Substitutions in a minibinder against acyl-CoA dehydrogenase

A tryptophan on a β-strand is the most distinctive residue of this site on acyl-CoA dehydrogenase from Enterobacterales. Around it lie other aromatic and aliphatic side chains, an arginine, an aspartate and a loop containing proline and glycine.

Target sequence: MKKCVITLLVGLCCHAAIAAEREGNTFIYQKANGEIRLSAIPGNGQQATFLINTNVGMHVCEVEGIATAIADTPQHTTLEWRNENHCLITLTWGQNRVKVNANEECNSYCGMNTGNSLSGVYQ

Starting minibinder, 88 residues: NSEQYRGLPVEEKLKIAEEEFEKNKPMLKQIFKENGENQLRAYLKFNKWVSKLLEGLGVTAEEERAILVARLQELKEEMIKEVEVEMQ

All structures and outcomes here come from prediction, and none from measurement. Each variant is built on the current lead, initially the starting design, and compared with it. Target residues are identified as such, and all other residues belong to the binder.

The first variant combines R41K in helix 3 with V69G in helix 4, and computed binding drops sharply. In the starting design, R41 forms a salt bridge with target D72, while V69 rests against target P42 and G43. The variant cannot be placed reliably, so its contacts are unknown. Lysine keeps the charge, whereas glycine removes a side chain and may loosen the helix, but either substitution could be responsible.

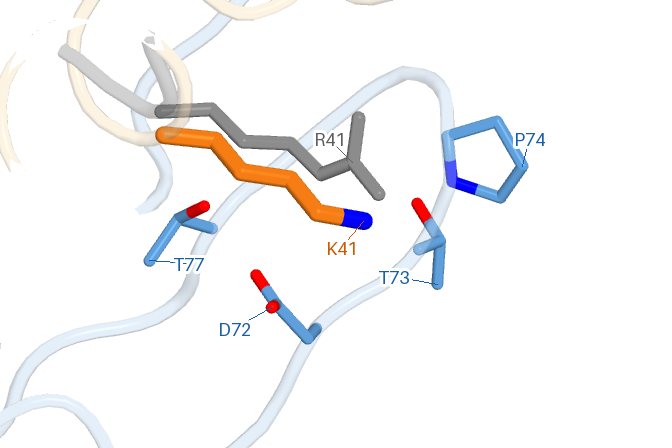
R41K beside target D72, T73, P74 and T77, with the old side chain gray, the new one orange and target residues blue. The close-ups each come from a single predicted structure, whose polar contacts are dashed; the description keeps to bonds found in a majority of the models.

With Y43V in helix 3 and K76L in helix 4, the modelled interaction is about as strong as before. Valine still meets target F27 and A40 but lacks the tyrosine's hydrogen bond to target R22, and L76 gives up the bond to target N25. New packing of L40 against target F27 and L38 may compensate. Neither substitution is kept.

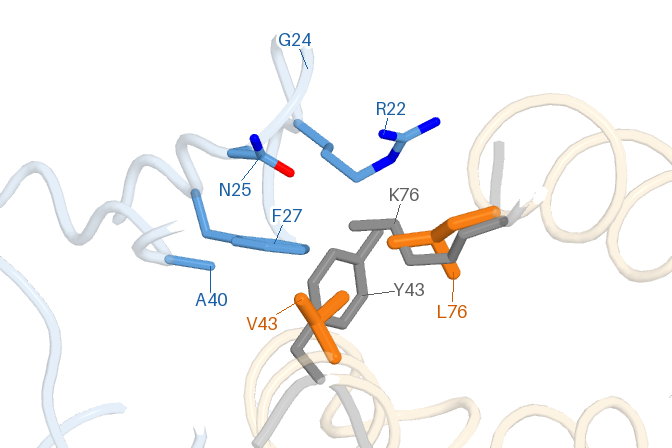
Y43V and K76L with target R22, N25, F27 and A40.

Pairing N47Y in helix 3 with Q73M in helix 4 makes the modelled interaction much weaker. The N47 amide hydrogen-bonds to the backbone of target I41, G43 and N44, and tyrosine lies on that loop without making those bonds. Methionine likewise stays against target P42 but loses the bond to target N25. Together, the substitutions may cover polar groups while leaving them without partners.

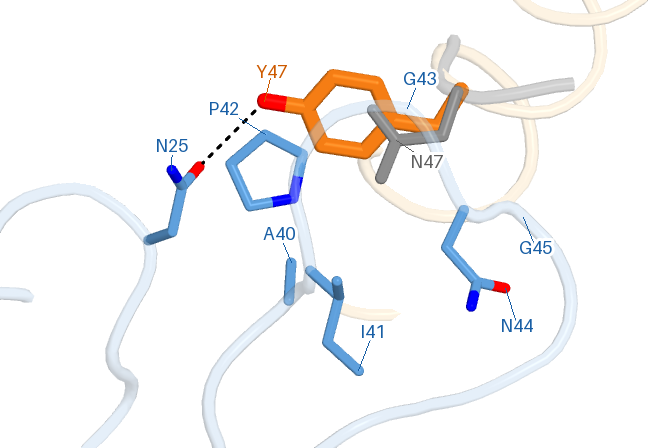
N47Y along the target loop from A40 to G45.

When N47Y is combined with Y43M, computed binding hardly moves, and the starting design remains the current lead. M43 retains contact with target F27 and A40. Y47 again loses the backbone bonds, but here it finds a hydrogen bond to target N25, and Q73 is still present. The cost of replacing N47 therefore seems to depend on its surroundings.

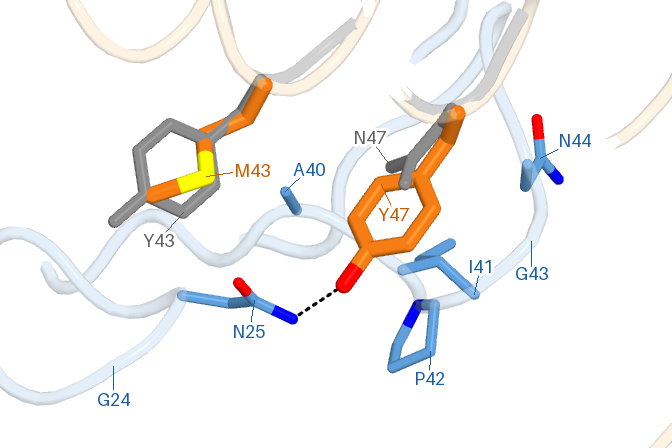
N47Y and Y43M near target N25 and the target loop from A40 to N44.

The next variant carries N38H, in the loop before helix 3, and Y43F. Computed binding goes up, and this becomes the current lead. Position 38 switches its hydrogen bond from target T77 to target R22. Phenylalanine, lacking the tyrosine hydroxyl, now leans against that arginine and still meets target F27 and A40. Histidine may take over the hydroxyl's polar role, though the two effects cannot be separated. The gain comes despite the loss of E84's salt bridge to target R22.

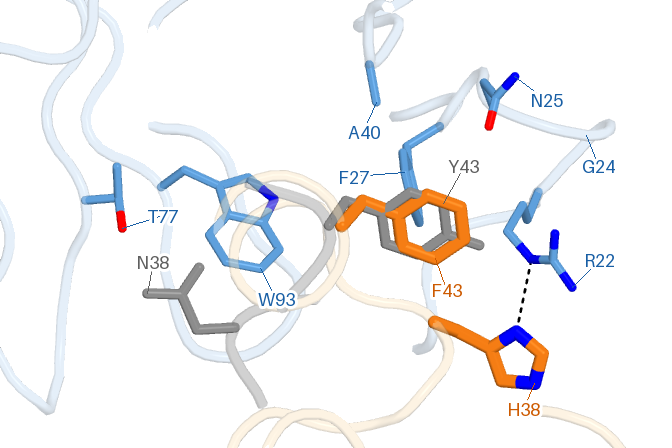
Y43F and N38H among target R22, F27, A40 and T77.

L44K and K48E, both in helix 3, send computed binding far down. L44 sits against target G45. The lysine keeps that contact, reaches target T77 and forms a salt bridge with target D72, while E48 settles against target G45. However, N47 loses its bond to the backbone of target N44. Stripping water from the new charges may cost more than the salt bridge returns.

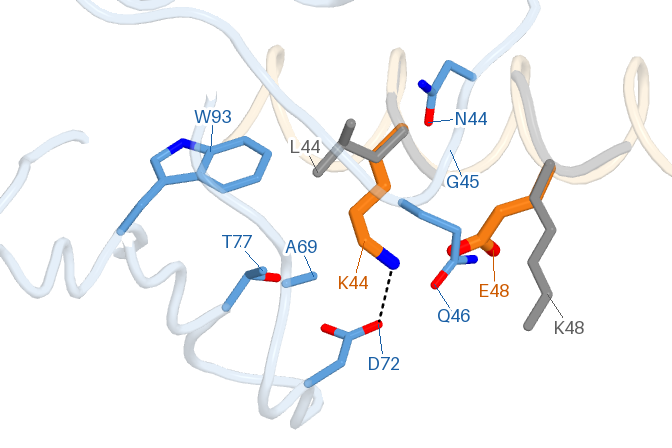
L44K and K48E with target N44, G45, D72 and T77.

After E37N in the loop and F43L, the modelled interaction is far weaker. Leucine holds on to target F27 and A40 but no longer reaches target R22, and Q39 parts from target W93. N37 only grazes the target, where E37 had no stable contact. These modest differences do not explain so large a drop.

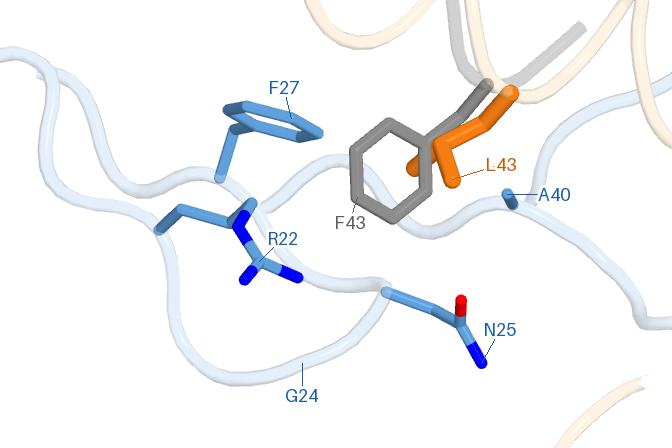
F43L facing target R22, F27 and A40.

R41P together with Q73E strengthens the modelled interaction, and both are carried forward. Proline gives up the arginine's salt bridge to target D72 and fits against target T77 and W93, while K45 takes over the pairing with the aspartate. Position 41 lies in the first turn of helix 3, where proline's rigid ring is usually well tolerated. E73 preserves the glutamine's contacts with target N25 and P42, and H38 gains packing against target R22 and F27. The rearrangement near the start of the helix is a plausible cause, but the new charge at 73 may also contribute.

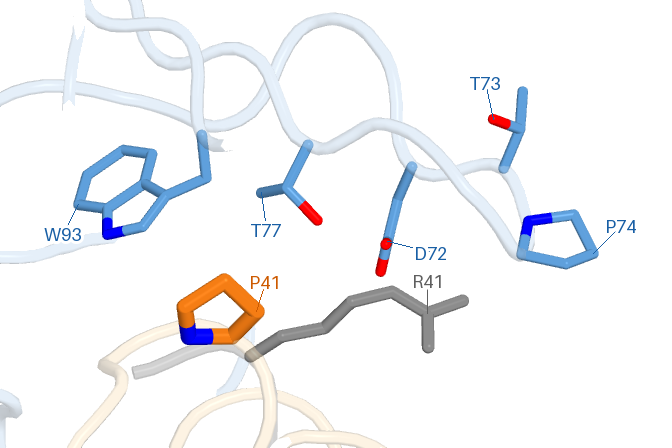
R41P beside target D72, T77 and W93.

Introducing L40R and L44I in helix 3 lowers computed binding steeply. In the current lead, L40 occupies a hydrophobic patch formed by target F27, L38, A40, A48 and W93. Arginine still touches the aromatic rings and hydrogen-bonds to target T77 and the backbone of target W93, but it leaves the aliphatic residues behind. I44 shifts from target G45 to target W93. The added polar bonds appear to be a poor exchange for the leucines' fit.

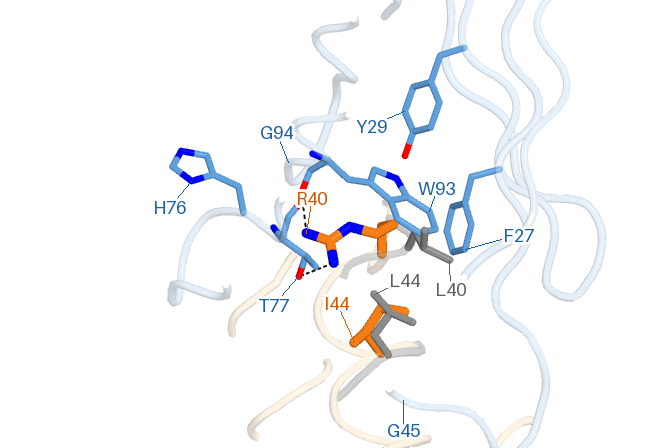
L40R and L44I with target F27, G45, T77 and W93.

With L40I and F43V, the modelled interaction also becomes much weaker. Isoleucine loses target L38, A40 and A48, and V43 touches only target A40. N47 also loses its bond to target G43. Both new side chains are hydrophobic, which suggests that shape matters: branching close to the backbone may keep isoleucine from reaching where leucine does.

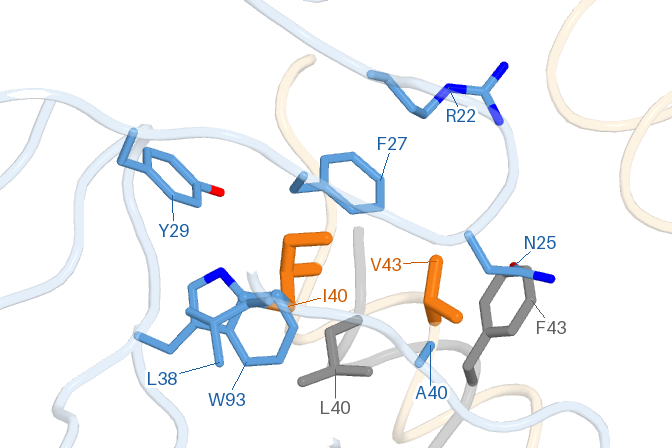
L40I and F43V against target F27, L38, A40 and W93.

Q39N in the loop and V69I leave computed binding essentially level, and neither is kept. The shorter amide loses the hydrogen bond to target N96, while isoleucine covers target P42 and G43 as valine does. The salt bridge from K45 to target D72 also disappears, so it may be dispensable here.

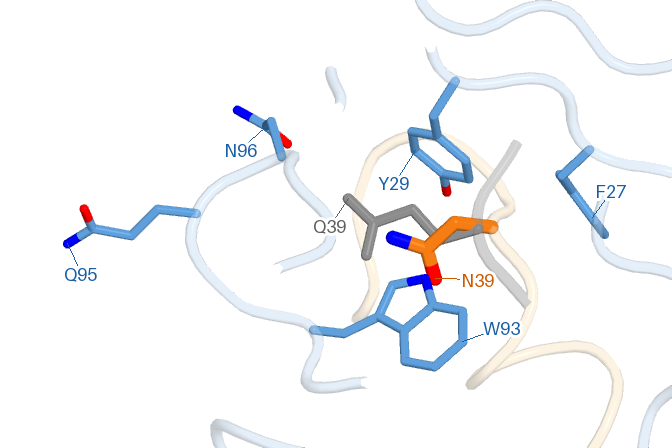
Q39N near target F27, Y29, W93 and N96.

For L40A with L44E, computed binding falls a long way. Alanine touches target F27 and W93 but not the rest of the patch, and glutamate leaves target G45 for target W93. An underfilled patch and a charge beside a hydrophobic surface are both plausible penalties.

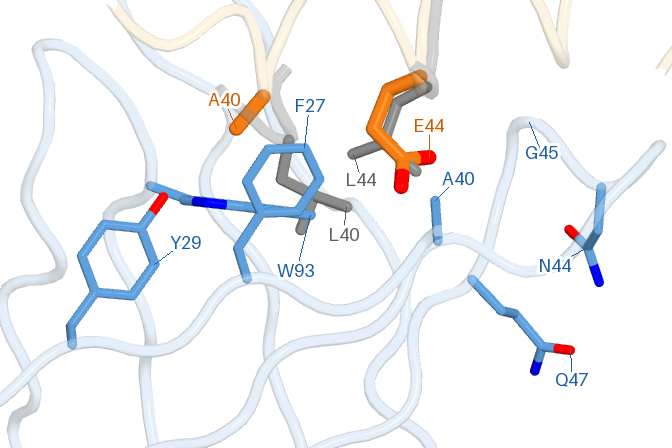
L40A and L44E near target F27, G45 and W93, with the old binder laid onto the new pose.

The variant with L44P and K76G has a far weaker modelled interaction. L44 had met target G45 and K76 had bonded to target N25, but no dependable pose shows what replaces them. Unlike position 41, position 44 lies beyond the first turn of its helix, where proline breaks backbone hydrogen bonding. Glycine may also destabilize helix 4.

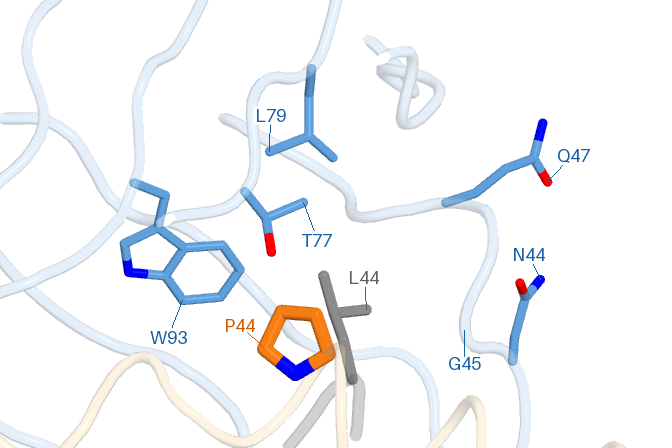
L44P with target G45, L79 and W93.

Combining E37V with F43T raises computed binding, and the variant becomes the current lead. Valine, like the glutamate, only brushes target R22 and F27. Threonine keeps target F27 and A40 while releasing target R22 and N25. The new hydrogen bonds appear nearby: H38 to the backbone of target R22, Q39 to the backbone of target N96, and the L40 backbone to target Y29. The pair may let the loop settle more favorably, although neither substitution is tested alone.

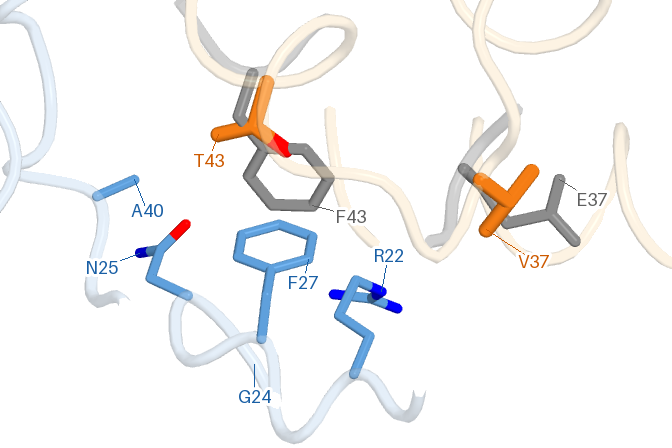
F43T and E37V beside target R22, N25, F27 and A40.

L40F and V50N, both in helix 3, make little difference to the modelled interaction and are not retained. Phenylalanine preserves the leucine's contacts and extends to target L79, consistent with a patch that accepts a larger hydrophobic group able to fill it. N50 lies against target G43 much as valine does.

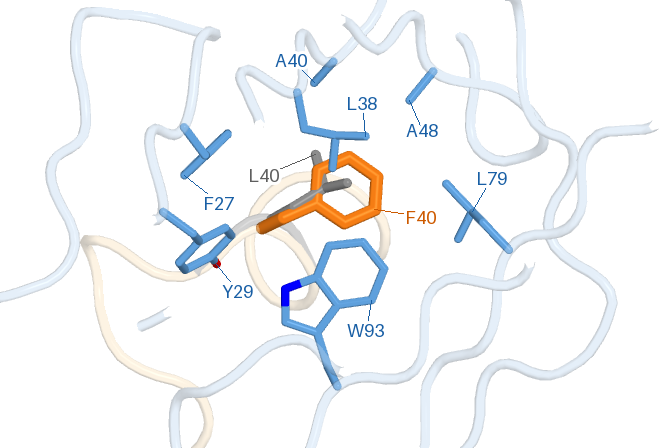
L40F among target F27, Y29, L38, A40, A48, L79 and W93.

With H38N and Q39N, computed binding holds about steady, so the current lead stands. N38 bonds to the backbone of target A20 in place of target R22. N39 keeps a bond to target Y29 and exchanges target N96 for target W93. This loop seems able to find alternative polar partners of similar value.

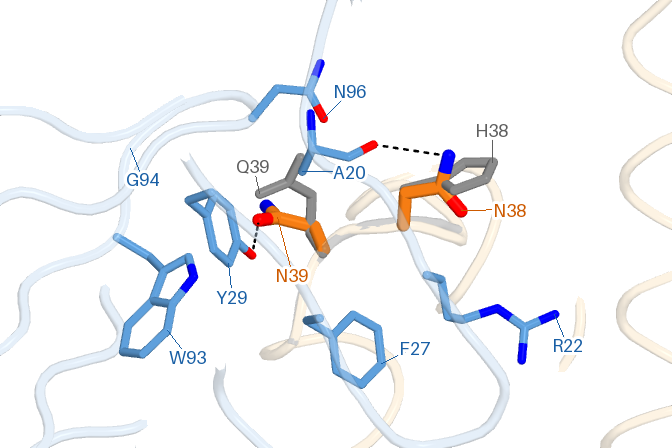
Q39N and H38N with target A20, R22, Y29, W93 and N96.

The best design overall carries E37V, N38H, R41P, Y43T (by way of phenylalanine) and Q73E, and its modelled interaction is far stronger than that of the starting design.

Final sequence: NSEQYRGLPVEEKLKIAEEEFEKNKPMLKQIFKENGVHQLPATLKFNKWVSKLLEGLGVTAEEERAILVARLEELKEEMIKEVEVEMQ

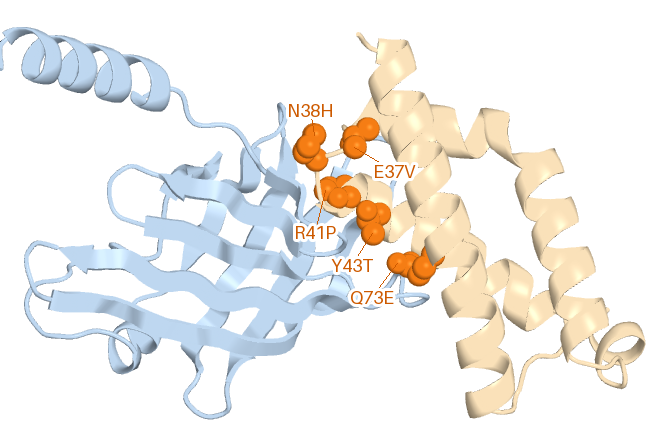
The whole final complex, with the target pale blue, the binder pale orange and side chains that differ from the start as orange spheres.

The predictions favor a hydrophobic center on helix 3, with the caution that every substitution was assessed as part of a pair. Position 40 suits leucine or phenylalanine, reaching past target F27 and W93 to target L38, A40 and A48. Leucine is preferred at 44, beside target G45 and L79, and proline fits at 41, against target T77 and W93. Position 43 need not be aromatic, since threonine serves against target F27 and A40.

Around that center, the favored design places hydrogen-bonding side chains at 38 and 39 toward target R22, Y29 and N96. N47 and R65 bond to the backbone of the target loop around G43, and an aliphatic residue at 69 covers target P42. E73 and K76 engage target N25, while K45 and E77 complement the charges of target D72 and R22. Several of the polar contacts can be traded with little predicted cost. The changes to avoid are those that accompany large falls in computed binding: a small, charged or β-branched residue at 40, a charge, isoleucine or proline at 44, glycine within helix 4, and the loss of hydrogen bonds at 47 and 73 together.